Interviewer: An arginine juts from a helix beside the last strand of this target, an Ohr subfamily peroxiredoxin from Rhizobiaceae.

The target sequence is: MNKTMHLIHTATTETTGGRDNGVVRSTDGVLDIRLSDPGSTRIGTNPEQLMAAGWSTSFASSVAQVARQTGVPLSANVRIHTEVYLSSDDDVFVIGVRLIIQLPGVGRDVASRLIEEARRICPFSKATQGNVEVIITIV

The starting minibinder, 79 residues long, is: GLDETFELVLEVMRAGEDYVVNKAAKRSVKRRFAKVYKKARKKGLSPKQAAKKFLKELAASITNGIARARLRAEIAKLN

This is the structural model for those sequences.
Amino acid sequence: MNKTMHLIHTATTETTGGRDNGVVRSTDGVLDIRLSDPGSTRIGTNPEQLMAAGWSTSFASSVAQVARQTGVPLSANVRIHTEVYLSSDDDVFVIGVRLIIQLPGVGRDVASRLIEEARRICPFSKATQGNVEVIITIV
Amino acid sequence: GLDETFELVLEVMRAGEDYVVNKAAKRSVKRRFAKVYKKARKKGLSPKQAAKKFLKELAASITNGIARARLRAEIAKLN
Repeated sequence: MNKTMHLIHTATTETTGGRDNGVVRSTDGVLDIRLSDPGSTRIGTNPEQLMAAGWSTSFASSVAQVARQTGVPLSANVRIHTEVYLSSDDDVFVIGVRLIIQLPGVGRDVASRLIEEARRICPFSKATQGNVEVIITIV
Repeated sequence: GLDETFELVLEVMRAGEDYVVNKAAKRSVKRRFAKVYKKARKKGLSPKQAAKKFLKELAASITNGIARARLRAEIAKLN
């Protein structure tokens, strides 16, 4: 019943500069990306897009794991759209998130159960449950 | 009042398959709603009109077209 935490993986990146002109590189060379402001002519990504990508991929894996454990077949057309909102009010910046989940061929009640359990096991969902506004949309 | 009206907001969101998934998120959404509610009430709008105003603003912030349309359809059912 009791579990000891075991380190599985460490990913390392180095960022130089900031959100308007920076570069992010991983030590293994897989990531080599530029940062820019959304309204800029500089081609680049941003922290909100990186957060959305990381959360989307983690949540998709969690959904797939739960589906395997419960015998629910998933189509290749599963889609997770993640919207990350950056808002400010008098120099206070906050993040909000919407996960928009499409599970073709899965009934509404089954989809709700899969997503609820996926939320319980997803590391990103667990890390943010106390301090980030999260809305789940099932389409 | 504000609390009763916020429960209506949550009910409409759930009907549109929008789920506020924990107590911290519920508090955050309620805080945002309270700002809209207070302004709307000062302008003479009813509690239901204040709820509808907040929900329309929430729907407008959704980029995914299917999710936005679903919430808008539920908002339209309010009198």

How do they meet?

Designer: Every structure and outcome here is a computed prediction, with no laboratory measurement behind it. That arginine, target R119, touches the binder's strand, which pairs with the target strand around I136. The binder's second helix covers target E133, while a later loop and the fourth helix lie across the target's sheet.

Interviewer: Are the binder replacements D18I and Y19E likely to harm binding?

Designer: Yes, likely very harmful. Loop residue D18 forms a salt bridge with target R98 and a hydrogen bond with T137, while strand residue Y19 rests against target I136 and I138. With both replaced, the binder cannot be placed reliably, and either could be responsible.

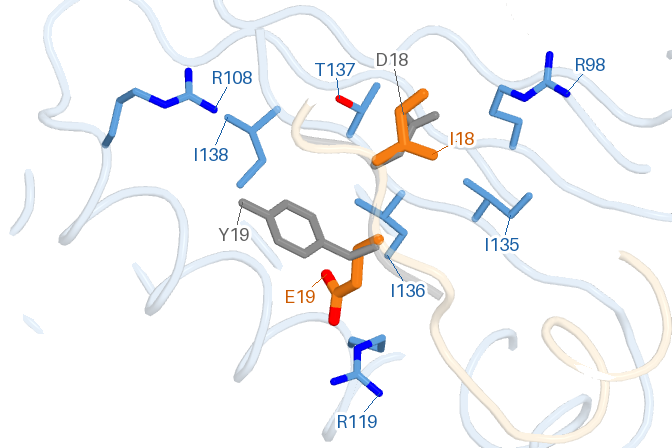
D18I and Y19E near target R98, I136, T137 and I138, with old side chains gray, new ones orange and target residues blue. Each close-up shows one of several predicted models, with close polar atoms joined by dashes; the text follows the consensus of the predictions, so the two can differ.

Interviewer: Would I regret ordering V29K?

Designer: Probably; predicted binding gets far worse. V29, in the second helix, only grazes target E133, yet lysine leaves the binder's position uncertain. That slight contact doesn't explain the loss.

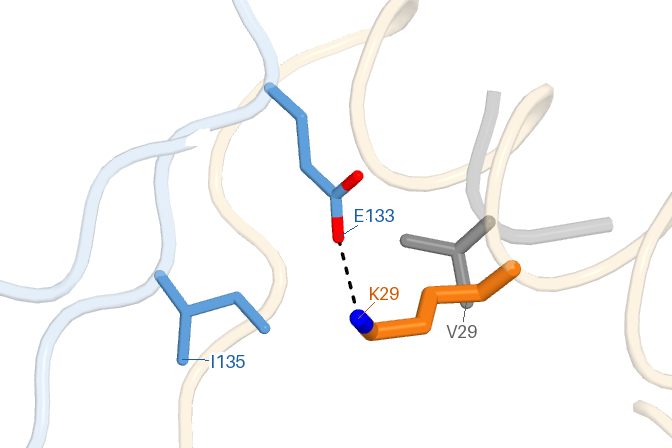
V29K beside target E133 and I135.

Interviewer: Is V20Y with T63K harmful or helpful?

Designer: Helpful, by prediction, so both enter the running best. On the binder strand, valine hardly reaches target V134, whereas tyrosine lies against R119 and I136, hydrogen bonds to R119 and pairs its backbone with I136. Binder N22 also gains bonds to target V134. In the later loop, K63 keeps a backbone bond to target E83 and adds packing there. This step alone cannot divide the credit.

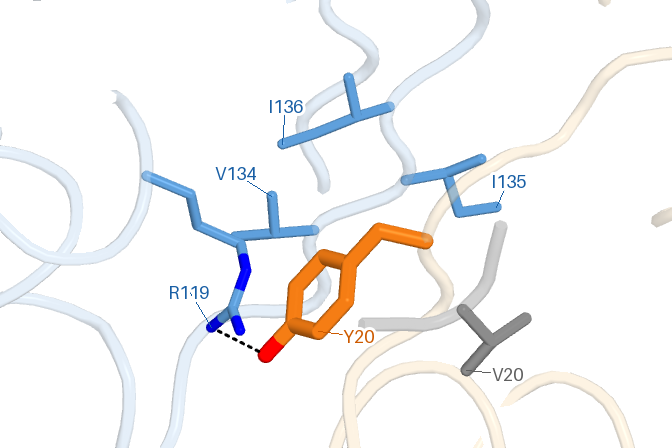
V20Y with target R119, V134 and I136.

Interviewer: Does A25I make the binder less effective?

Designer: Yes, far less, in the prediction. A25 sits in the second helix against target E133, and isoleucine yields no dependable arrangement. A branched side chain may not fit there.

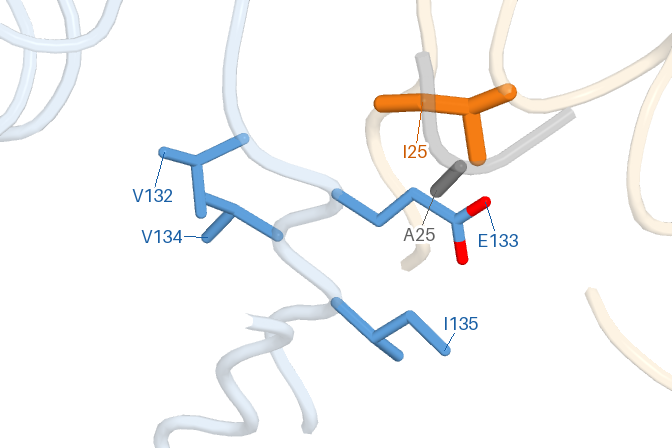
A25I near target V132 through I135.

Interviewer: Is D18N likely to hurt binding?

Designer: Yes, likely harmful. Asparagine loses the salt bridge to target R98, the bond to T137 and the packing against I135, and merely brushes the strand. Since the shapes are similar, the charge probably matters.

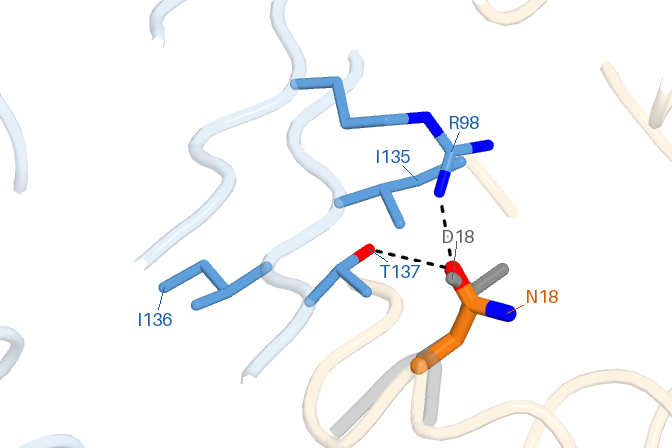
D18N with target R98, I135 and T137.

Interviewer: Is Y20F an order I'd regret?

Designer: Probably; modelled binding gets worse, and the placement becomes uncertain. Phenylalanine keeps the ring but lacks the hydroxyl, suggesting that tyrosine's hydrogen bond to target R119 contributes.

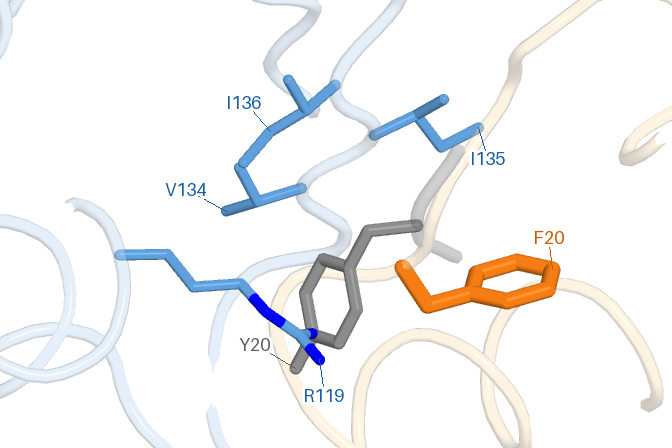
Y20F beside target R119 and I136.

Interviewer: Does A25H harm or help?

Designer: It is predicted to do great harm. Alanine's contact with target E133 gives way to an unsettled complex. Histidine and isoleucine differ chemically but both exceed alanine in size, which points to crowding.

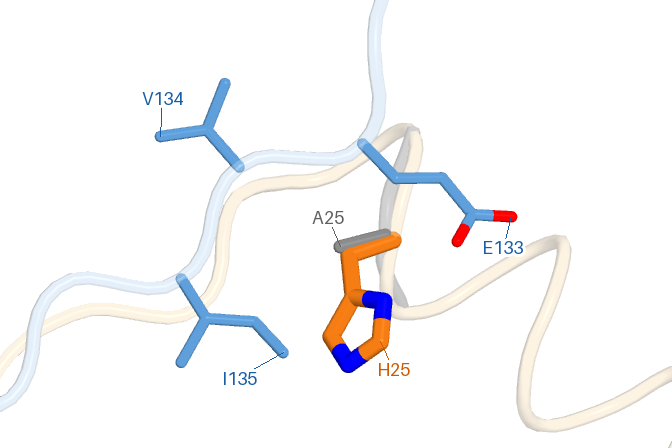
A25H near target E133, V134 and I135.

Interviewer: Does N64H render the binder less effective?

Designer: No, it is predicted to be more effective, and joins the running best. This loop position keeps its backbone bond to target E83 and its contact with I100, and now also leans on target H81. The ring plausibly covers that patch of sheet more fully.

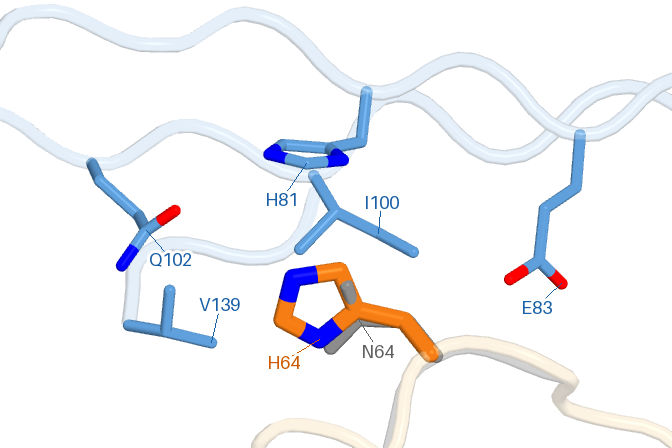
N64H with target H81, E83 and I100.

Interviewer: Are Y20W and A25M together likely to be harmful?

Designer: Yes, likely very harmful, with no trustworthy placement. Tryptophan changes the ring facing target R119 and I136, and methionine adds bulk against target E133. Crowding at binder position 25 would fit, but the two effects aren't separated.

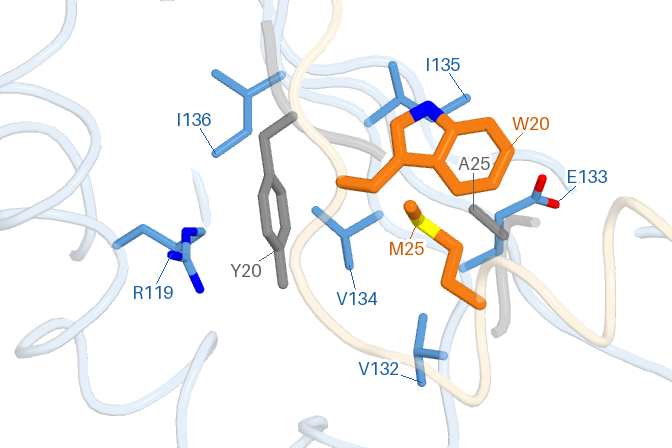
Y20W and A25M near target R119, E133 and I136.

Interviewer: Would I regret I62Y, binding-wise?

Designer: Probably; computed binding gets far worse. Loop residue I62 rests against target R98. Tyrosine keeps that contact and adds a hydrogen bond to it, so the contacts don't account for the result.

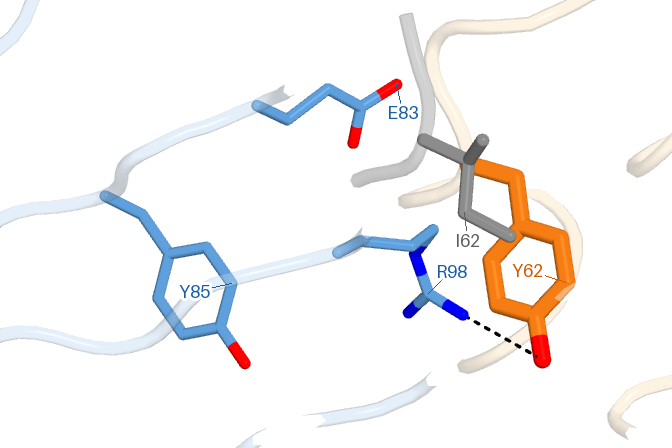
I62Y with target E83, Y85 and R98.

Interviewer: Is E17G harmful or helpful?

Designer: Helpful, the prediction says, and it is carried forward. This loop residue gives up a salt bridge with target R108 but keeps its backbone bond to I138. Glycine's flexibility may ease the approach to the strand, though no new contact explains the gain.

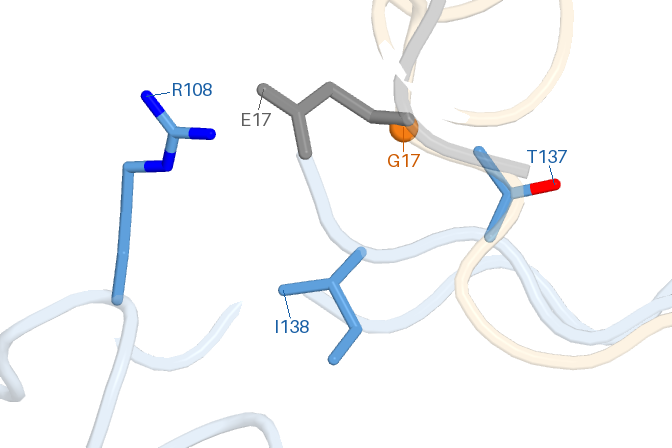
E17G near target R108, T137 and I138.

Interviewer: Does going back with Y20V make binding less effective?

Designer: Yes, far less, as modelled. Valine loses tyrosine's hold on target R119 and I136. Binder Y19 and V21 pick up contacts with those residues, but binder N22 loses its bonds to target V134. With K63 still present, this isolates the value of Y20, which seems to support the longer strand pairing.

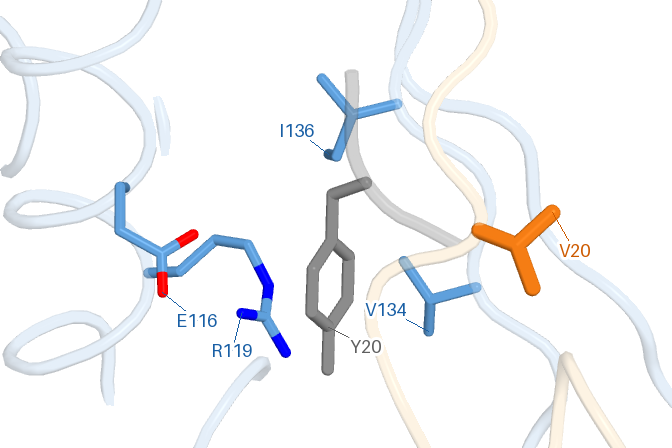
Y20V with target R119, V134 and I136.

Interviewer: Is D18E with Y20R likely to damage binding?

Designer: Yes, likely severely. E18 keeps the links to target R98 and T137 but no longer lies against I135. R20 keeps tyrosine's packing and gains a salt bridge to target E116, but puts a positive charge beside R119 in place of a hydrogen bond. Repulsion is plausible, though either replacement may contribute.

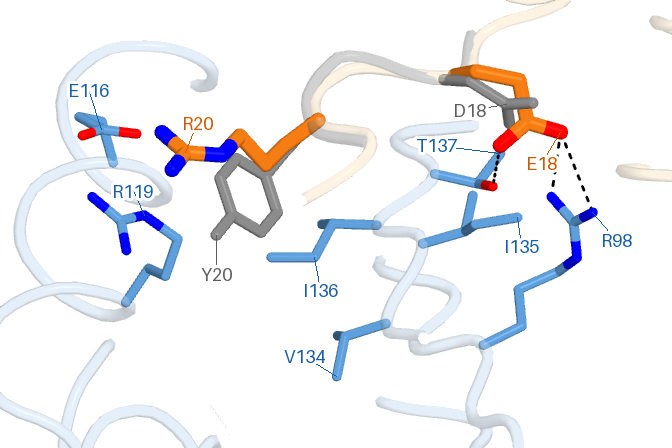
D18E and Y20R with target R98, E116, R119 and T137.

Interviewer: Would ordering I62P be cause for regret?

Designer: Probably; expected binding falls sharply. Proline loses the contact with target R98, binder K63 and H64 lose their backbone bonds to target E83, and binder R68 comes near the like-charged R98. Proline's constrained backbone may reshape the loop.

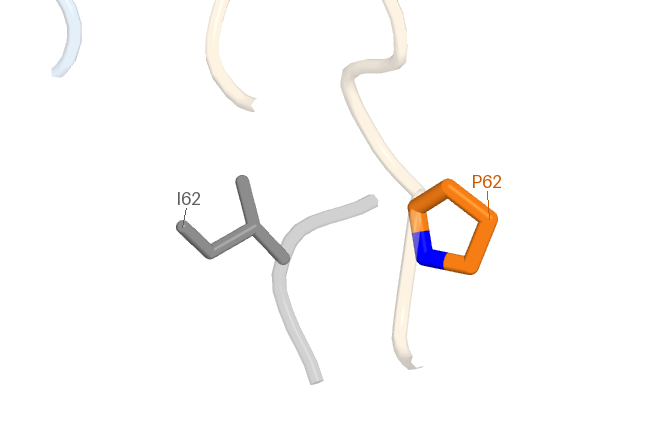
I62P, with the old binder laid onto the new pose and no target residue close enough to draw.

Interviewer: Is Y19F a help or a harm?

Designer: Neither, by prediction, so the running best keeps Y19. Phenylalanine preserves the packing against target S112 and I138 and the backbone bond to I136, and also touches R108. This hydroxyl appears dispensable, unlike its neighbour's.

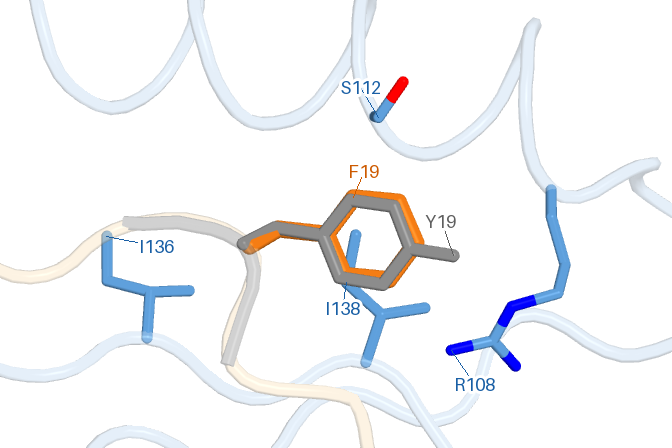
Y19F near target R108, S112, I136 and I138.

Interviewer: Does Y20V combined with R70N leave the binder less effective?

Designer: Yes, predicted binding is weaker. Valine again gives up target R119 and I136, and the pairing at V134 goes too. In the fourth helix, N70 only skims target V139, where arginine packs. The effect of R70N alone remains unclear.

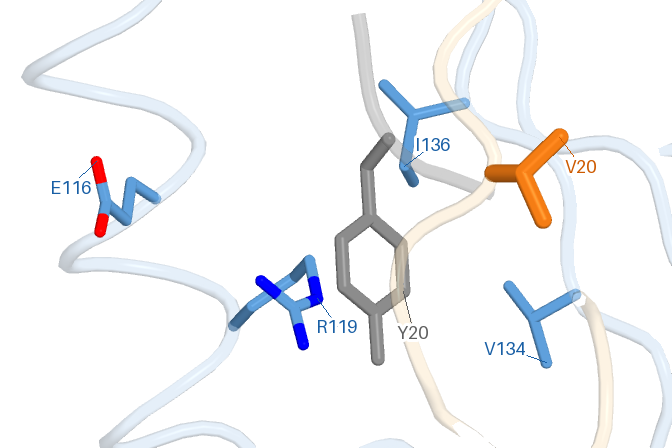
Y20V beside target E116, R119, V134 and I136.

Interviewer: Is N22A likely to be harmful?

Designer: Yes, likely harmful. In the loop after the binder strand, alanine retains the backbone pairing and packing with target V134. It lacks the amide that bonds to the backbone of target V132 and V134, which probably secures this end of the strand.

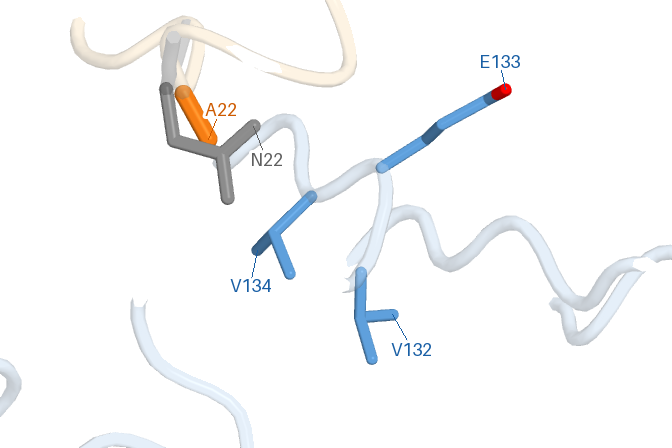
N22A with target V132, E133 and V134.

Interviewer: Which design comes out best overall?

Designer: The one carrying E17G, V20Y, T63K and N64H. It is predicted to bind far better than the start, with a confidently modelled interface.

Its sequence is: GLDETFELVLEVMRAGGDYYVNKAAKRSVKRRFAKVYKKARKKGLSPKQAAKKFLKELAASIKHGIARARLRAEIAKLN

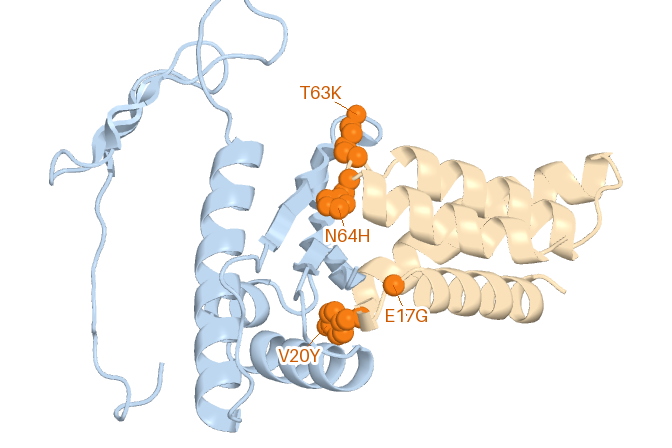
The final complex, with the target pale blue, the binder pale orange and side chains that differ from the start as orange spheres.

Interviewer: What does this target want from a binder?

Designer: The predictions favor backbone pairing along target V134 to I138, supported by particular binder side chains. They favor aspartate at 18 for target R98, tyrosine at 20 for target R119 and I136, and asparagine at 22 for the target backbone. Binder position 19 accepts either tyrosine or phenylalanine, and glycine at 17 does better than a salt-bridging glutamate. Across the sheet, they favor isoleucine at 62 against target R98 and histidine at 64 against target H81 and I100, with the loop's backbone bonded to target E83.

They disfavor enlarging binder A25, lysine at 29, tyrosine or proline at 62, and removing either the charge of D18 or the hydroxyl of Y20.